Designing a minibinder against Ceratopteris richardii thioredoxin

The starting design is a helical minibinder of 85 residues that sits with its second and third helices against thioredoxin from Ceratopteris richardii.

Target sequence: MASRGLVKVNDAIFDGARDCPIVVDFYATWCGPCLLLSQELEQLMAEYGEKVKFLKVDRDEEYELATDLKIEGFPTSVFVSKDAEKNVIRTEGLFPSDVIRNIIENEL

Starting binder sequence: PLSKSEVQDLRDRAQYILENVDLSKDDRIHVRSFYDLFEFLKVRPEITNREIREINRHQLDYVVNSKNPAVREFGRRLDATLRSN

In silico complex, binder last:
């Protein structure tokens, strides 16, 4: 059974009809820094509202997806631009909201 | 909260292990996770030792009990540092 509230990441990343940039948070339930990143992302979710879509993916519940995307460290963030010609950006590790905002503003 | 010197010391110790010790996949994930935490604490220095222990209790437990001696020593030093304040 797919995770509740989870949007298919492949569809979100590769479908052509995107209204806004997408930030995907790949996490594991035992991962303390994942909790800290989630807190930083909640600040950004409040700030951006509908302008950026924030998705969370439990690696264990979406194991095939995480494996296909080669998610090997936690947390891992994937940033997808509204512009289909821009590259997808990946980061591994825990970053404060200021760094993530900079990526959203300058790269997506 | 951890002092700036405590954060830097723990970060340097985690980095040394990541660069110089043969680690299982799980050991590497957990030590790297703490390295990332210490870098984050440089910009969020107000996080208390209690919060750090509670948020990371699973991973602290893992490193404190690791079968790898270098990881275990790191875990026990981290745990002791978090309890000294």
């Amino acid at each position: 059974m797919a995770s509740r509230g989870l949007v298919k990441v492949n569809d979100a990343i590769f479908d052509g009809a995107r209204d806004c940039p997408i930030v995907v948070d790949f996490y594991a339930t035992w991962c303390g820094p994942c909790l800290l990143l989630s807190q930083e992302l909640e600040q950004l979710m409040a700030e951006y509202g509908e302008k950026v879509k924030f998705l969370k993916v439990d690696r264990d519940e979406e194991y095939e997806l995480a494996t296909d995307l080669k998610i090997e460290g936690f947390p891992t963030s994937v940033f997808v631009s509204k512009d289909a010609e821009k590259n997808v950006i990946r980061t591994e590790g825990l970053f404060p909201s200021d760094v993530i905002r900079n990526i959203i503003e300058n790269e997506l | 909260p951890l002092s700036k010197s405590e954060v830097q010391d723990l970060r340097d110790r985690a980095q040394y292990i990541l660069e110089n010790v043969d680690l299982s996949k799980d050991d590497r994930i957990h030590v790297r996770s703490f390295y990332d935490l210490f870098e984050f604490l440089k910009v969020r220095p107000e996080i208390t030792n209690r919060e750090i222990r509670e948020i990371n209790r699973h991973q602290l437990d893992y490193v404190v009990n690791s079968k790898n001696p270098a990881v275990r020593e790191f875990g026990r030093r981290l745990d002791a540092t978090l309890r000294s304040n």

On binder helix 2, Phe40 lies against target Leu36, Glu40, Leu94, Phe95 and Pro96, a largely nonpolar patch, while Val43 rests on target Pro96. In the following loop, binder Arg44 forms a salt bridge with target Glu40. On binder helix 3, Ile55 covers target Gly32, Leu35 and Leu36. Binder His58 and Gln59 both meet target Trp30, and the glutamine also hydrogen-bonds to the backbone of target Gly32.

All structures and changes in binding described here are computed predictions, untested by measurement. Each variant is built from the best design so far and compared with it, and every substitution is in the binder.

1. What happens with D36S, F40K and R44L? Result: Predicted binding is greatly reduced, and the variant has no reliable placement on the target. Lysine puts a charge where the binder's Phe40 ring covers nonpolar surface, and leucine cannot keep the salt bridge to target Glu40. Either could be costly, but their effects are not separated.

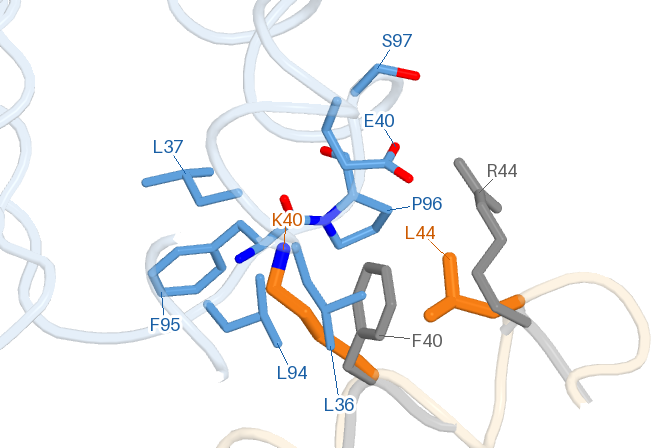
F40K and R44L overlaid on the starting pose near target Leu36, Glu40 and Phe95, with old side chains gray, new ones orange and target residues blue. The close-ups each come from a single predicted structure, whose polar contacts are dashed; the text goes by what most predictions agree on, which may be fewer bonds.

2. How do I29M, R44T and I55V fare? Result: The variant ranks far lower, and its position is uncertain. Threonine lacks the charge that pairs with target Glu40, while valine offers less surface to target Leu35 and Leu36. The binder may therefore lose support in two places at once.

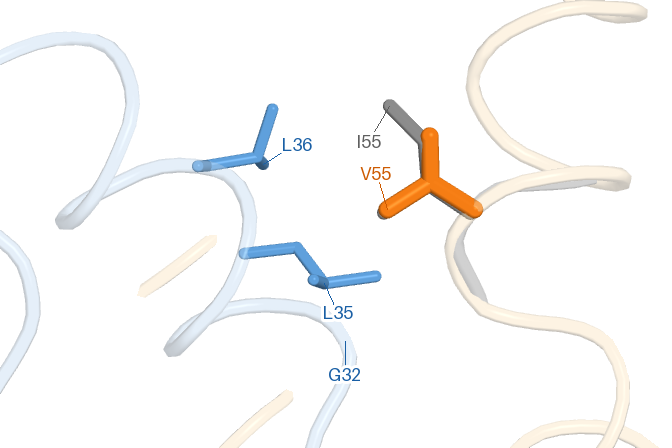
I55V overlaid on the starting pose beside target Gly32, Leu35 and Leu36.

3. What do R44Y, I55L and N56F do together? Result: Predicted binding is reduced. The binder gives up its salt-bridging arginine and reshapes the part of helix 3 that faces target Gly32. With no dependable model of the complex, it is unclear whether the new phenylalanine finds a contact.

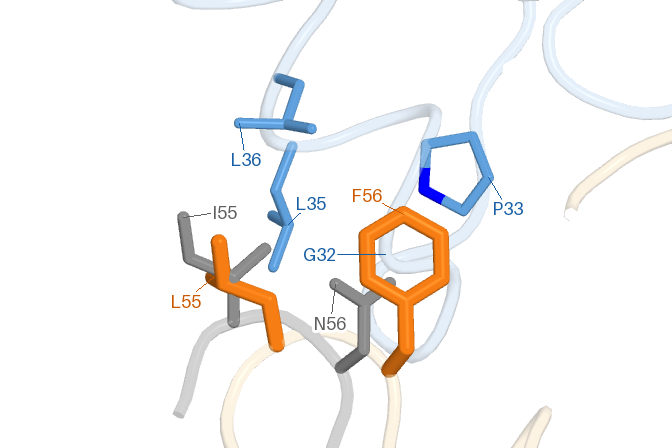
I55L and N56F near target Gly32, Pro33, Leu35 and Leu36.

4. How does the design respond to Q8E, F40T and Q59E? Result: The calculation strongly disfavors the variant and settles on no clear pose. Binder Gln8, in helix 1, has no lasting contact to lose. A likelier cause is that threonine is too small and polar to replace the ring against target Leu36 and Phe95.

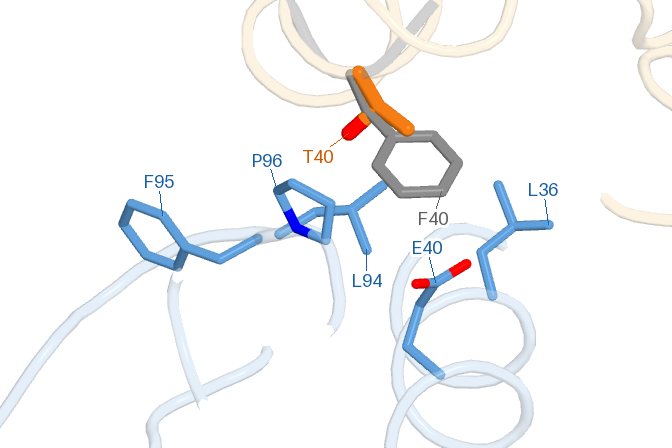
F40T overlaid on the starting pose among target Leu36, Leu94, Phe95 and Pro96.

5. What follows from D36P, F40L and I55V? Result: Predicted binding is sharply reduced, with no trustworthy pose. Leucine and valine keep the binder's two main packing positions nonpolar but shrink both. Proline, which lacks a backbone amide hydrogen, may also distort binder helix 2.

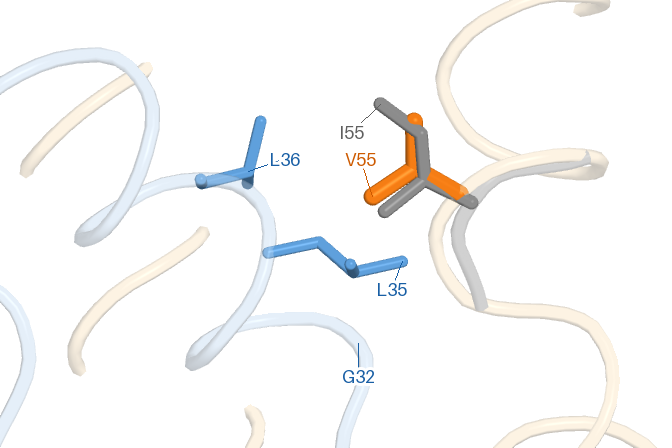
I55V superimposed on the starting pose at target Gly32, Leu35 and Leu36.

6. Where does a variant with F40H, R44Y and Q59W rank? Result: It ranks far lower and cannot be placed reliably. Histidine keeps a ring at binder position 40, but a more polar one that may suit the target's leucines less well. Tyrosine also removes the charge facing target Glu40, and bulky tryptophan replaces a hydrogen-bonding amide.

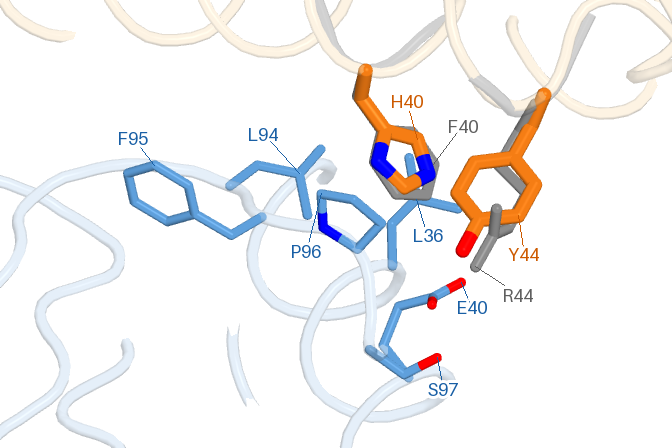
F40H and R44Y overlaid on the starting pose near target Leu36, Glu40 and Pro96.

7. What is the effect of F40M, V43M and I55T? Result: The combination is strongly disfavored, and its contacts are unresolved. Flexible methionines replace the binder's ring and valine beside target Pro96, while threonine brings a hydroxyl toward target Leu35 and Leu36. A poorer nonpolar fit on both binder helices is a plausible explanation.

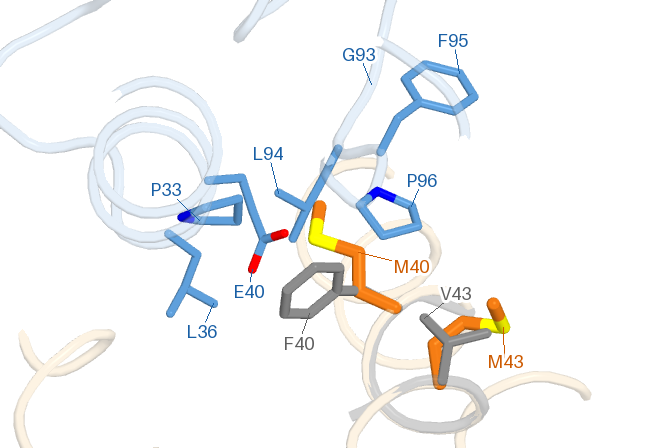
F40M and V43M overlaid on the starting pose by target Leu36, Phe95 and Pro96.

8. What about I29L, F40Y and R44M? Result: The variant ranks lower, without a well-defined pose. Tyrosine preserves the binder's aromatic ring but adds a hydroxyl that needs a partner, and methionine is long like arginine but uncharged. Because these arrive together, tyrosine cannot be judged alone.

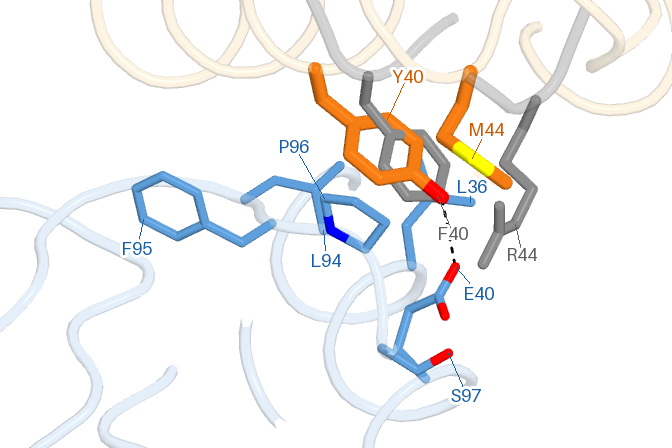
F40Y and R44M near target Leu36, Glu40, Phe95 and Ser97.

9. How do H30F, D36E and Q59E compare? Result: Predicted binding is essentially unchanged. Binder Phe30 loses the histidine's faint contact with target Trp30, and binder Glu36 only grazes target Glu92, Gly93 and Leu94. Binder Glu59 keeps the hydrogen bond to the target Gly32 backbone while its packing shifts from target Trp30 to Pro33. These positions seem tolerant, but the starting design remains the best design so far.

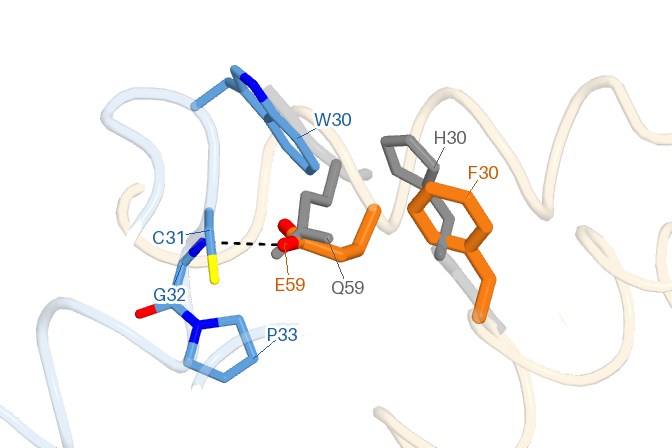
Q59E and H30F beside target Trp30, Cys31, Gly32 and Pro33.

10. What comes of D36S, F40M and R44E? Result: Predicted binding is greatly reduced, and no convincing pose emerges. Reversing the charge at binder position 44 could turn attraction to target Glu40 into repulsion. The binder also loses its Phe40 ring, so charge need not be the whole explanation.

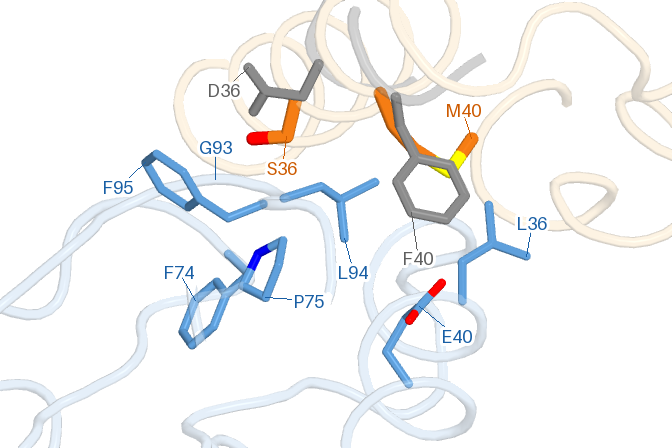
F40M and D36S near target Leu36, Phe74, Gly93 and Leu94.

11. What do S33N, L37F and N56R bring? Result: The variant ranks far lower, with its placement in doubt. The original binder residues only brush the target, around Gly32, Pro33, Leu36 and Leu94, so lost contacts do not explain the size of the drop. The larger replacements might crowd the interface.

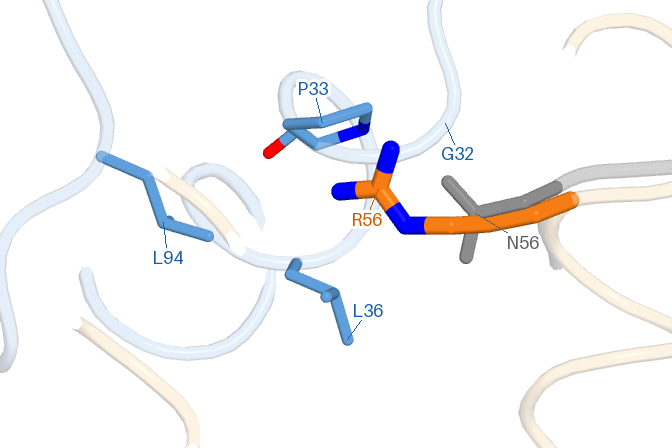
N56R overlaid on the starting pose near target Gly32, Pro33, Leu36 and Leu94.

12. How does the calculation treat I29Y, L37M and F40D? Result: It strongly disfavors them and yields no reliable complex. Aspartate at binder position 40 is the natural suspect, since it is short, costly to bury against leucines and of the same charge as nearby target Glu40. The other helix 2 substitutions may contribute.

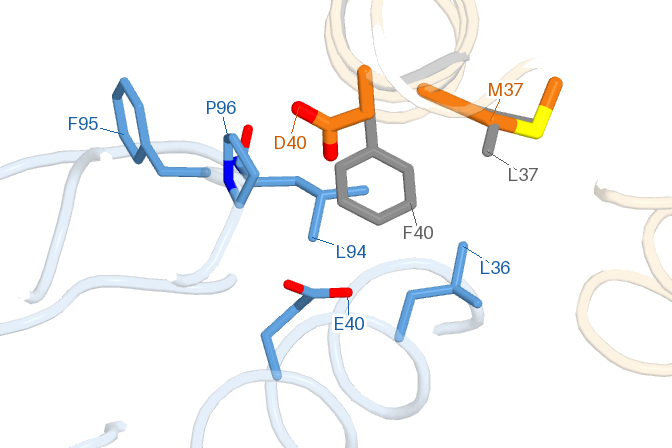
F40D and L37M overlaid on the starting pose at target Leu36, Glu40 and Leu94.

13. What happens with R32Q, L37F and Q59R? Result: Predicted binding is much reduced, and the pose is uncertain. Arginine may fit poorly where binder Gln59 meets the backbone of target Gly32. L37F also appears in variant 11, which makes crowding near target Leu36 and Leu94 plausible, though neither variant isolates it.

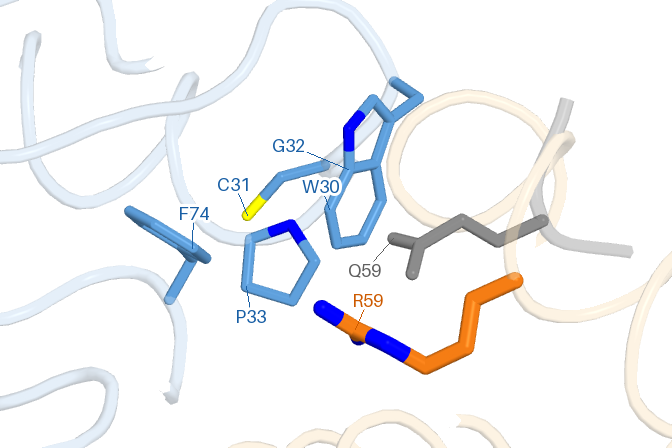
Q59R beside target Trp30, Gly32, Pro33 and Phe74.

14. Where do H30R, S33T and F40P leave the design? Result: It ranks lower and has no secure placement. Binder His30 and Ser33 make only glancing contacts to begin with. Proline probably matters more, as it removes the ring from the target's nonpolar patch and may bend binder helix 2.

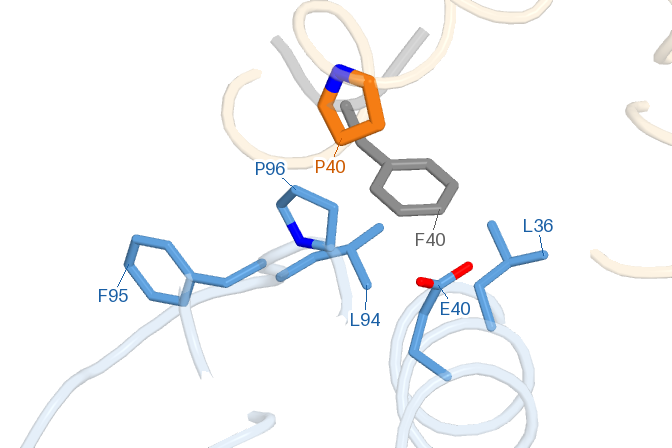
F40P overlaid on the starting pose among target Leu36, Leu94, Phe95 and Pro96.

15. How do R32M, F40M and I55L perform? Result: The variant is strongly disfavored, with no dependable pose. The binder gives up Arg32, which skims target Glu92, while positions 40 and 55 stay nonpolar but change shape. This suggests that hydrophobic character alone may not preserve the fit.

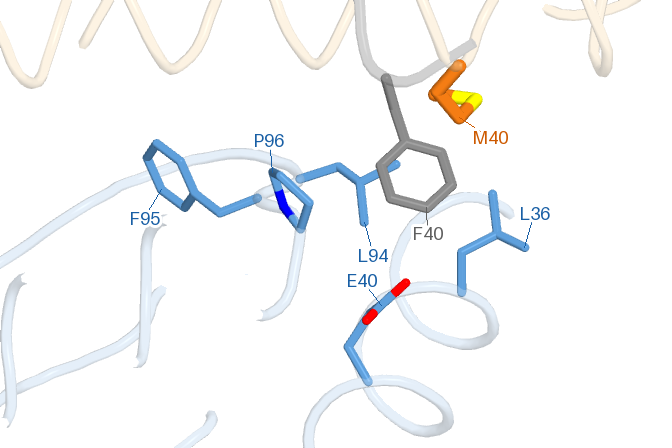
F40M near target Leu36, Glu40, Leu94, Phe95 and Pro96.

16. What is the effect of S33D, N56Y and A80S? Result: Predicted binding is greatly improved. Where binder Asn56 only brushes target Gly32 and Pro33, the tyrosine lies against both and reaches target Leu36. On binder helix 2, Asp33 turns the serine's faint touch on target Pro33 into packing. Binder Ser80, in helix 4, makes no lasting contact, and binder Gln59 stops packing against target Trp30. Fuller coverage around target Pro33 probably explains the gain, as aromatic rings fit well against proline and glycine. Still, no substitution is isolated, and a ring at position 56 does not rescue variant 3. This becomes the best design so far, and all three substitutions carry forward.

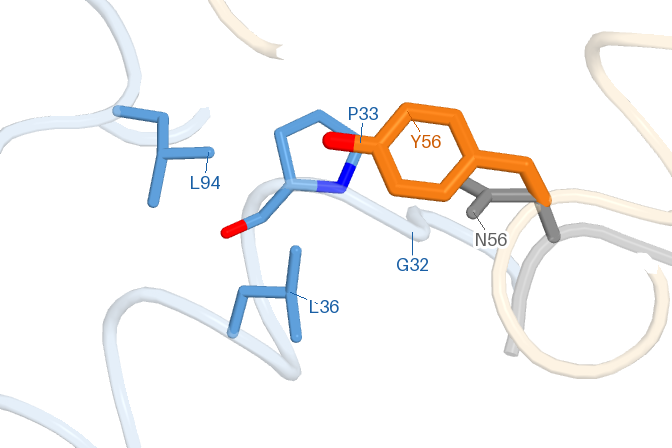
N56Y beside target Gly32, Pro33, Leu36 and Leu94.

17. What do I29T, E46D and T81I do to this design? Result: Predicted binding is about the same. These binder positions, in helix 2, a loop and helix 4, have no persistent target contact before or after, which fits the lack of effect. The substitutions are not kept.

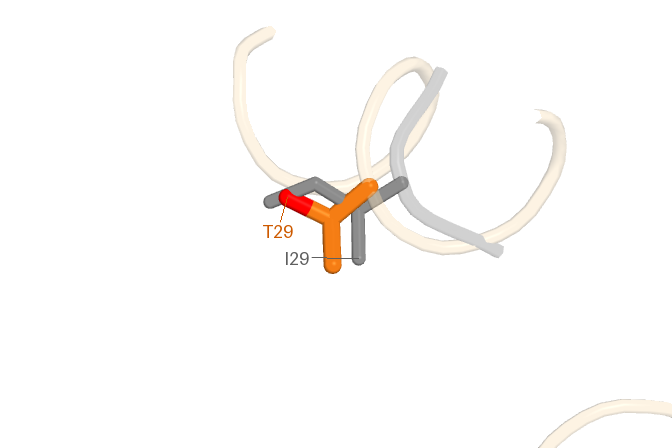
I29T, with no target residue close enough to be drawn.

18. How does the design respond to F40L, I55D and H58W? Result: Predicted binding is reduced. Binder Leu40 no longer reaches target Phe95, and binder Asp55 keeps target Leu35 but loses Gly32 and Leu36. Binder Trp58 meets target Trp30, as the histidine does. New hydrogen bonds, from binder Arg44 to target Gln43 and from binder Glu51 to target Gln39, apparently fail to offset the thinner nonpolar packing. Variant 16 remains the best design so far.

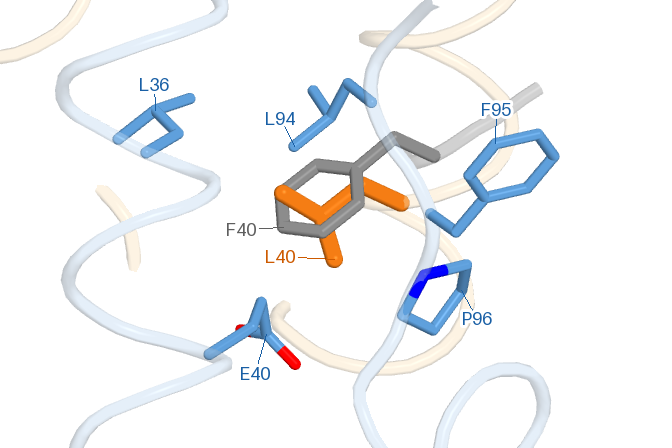
F40L among target Leu36, Glu40, Leu94, Phe95 and Pro96.

19. What comes of V43Y, Q59E and R77Y? Result: The variant ranks higher. Binder Tyr43 keeps the valine's contact with target Pro96 and extends to target Asp98, with which binder Arg44 gains a salt bridge. Binder Glu59 retains the hydrogen bond to the backbone of target Gly32 but loses one that the glutamine makes to the target Trp30 backbone in variant 16. Binder position 77, in helix 4, has no stable contact either way. The added contacts at target Asp98 are the likely source of the gain, though the substitutions are not tested separately. All three are kept.

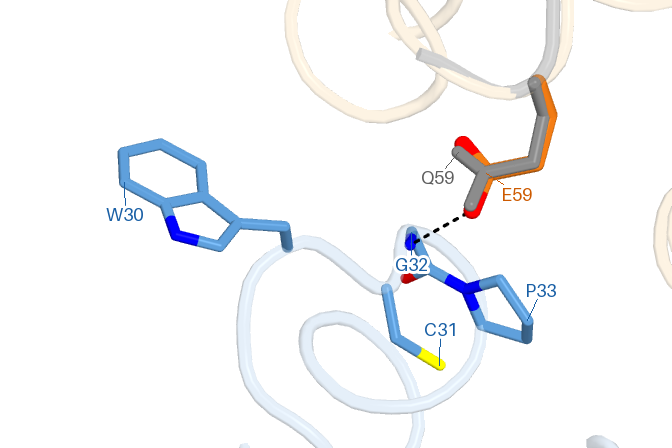
Q59E near target Trp30, Cys31, Gly32 and Pro33.

The overall best design is variant 19, which carries S33D, V43Y, N56Y, Q59E, R77Y and A80S. It ranks far above the starting design, and its interface is predicted with confidence.

Final binder sequence: PLSKSEVQDLRDRAQYILENVDLSKDDRIHVRDFYDLFEFLKYRPEITNREIREIYRHELDYVVNSKNPAVREFGRYLDSTLRSN

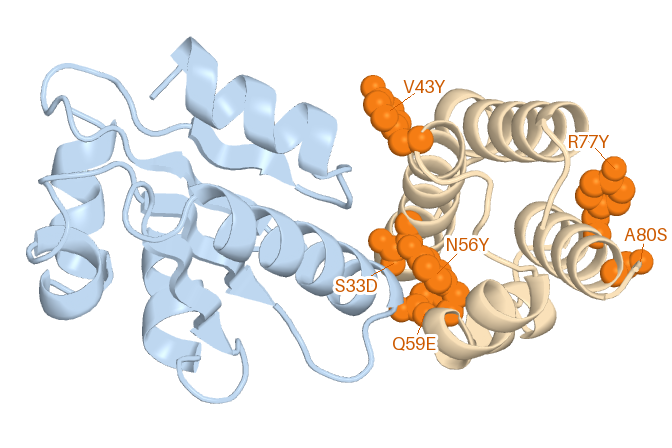
The whole final complex, with the target pale blue, the binder pale orange and the side chains that differ from the start as orange spheres.

What does this target want from a binder? The predictions favor a closely fitted nonpolar core, with binder Phe40 on the patch around target Leu36, Leu94, Phe95 and Pro96, and binder Ile55 over target Gly32, Leu35 and Leu36. They also favor a long, positive side chain beside that core: binder Arg44 pairs with target Glu40 and Asp98 and hydrogen-bonds to target Ser97. Every variant that replaces one of these three binder residues ranks lower, although always alongside other substitutions.

Around the core, the favored designs widen the contact, with binder Tyr56 and Asp33 against target Pro33 and binder Tyr43 over target Pro96 and Asp98. Binder His58 supplies a ring against target Trp30, and either glutamine or glutamate at binder position 59 can hydrogen-bond to the target Gly32 backbone. The predictions argue against shrinking or reshaping binder positions 40 and 55, making them polar, or removing the positive charge at 44. More tentatively, they disfavor proline in binder helix 2 and phenylalanine at binder position 37.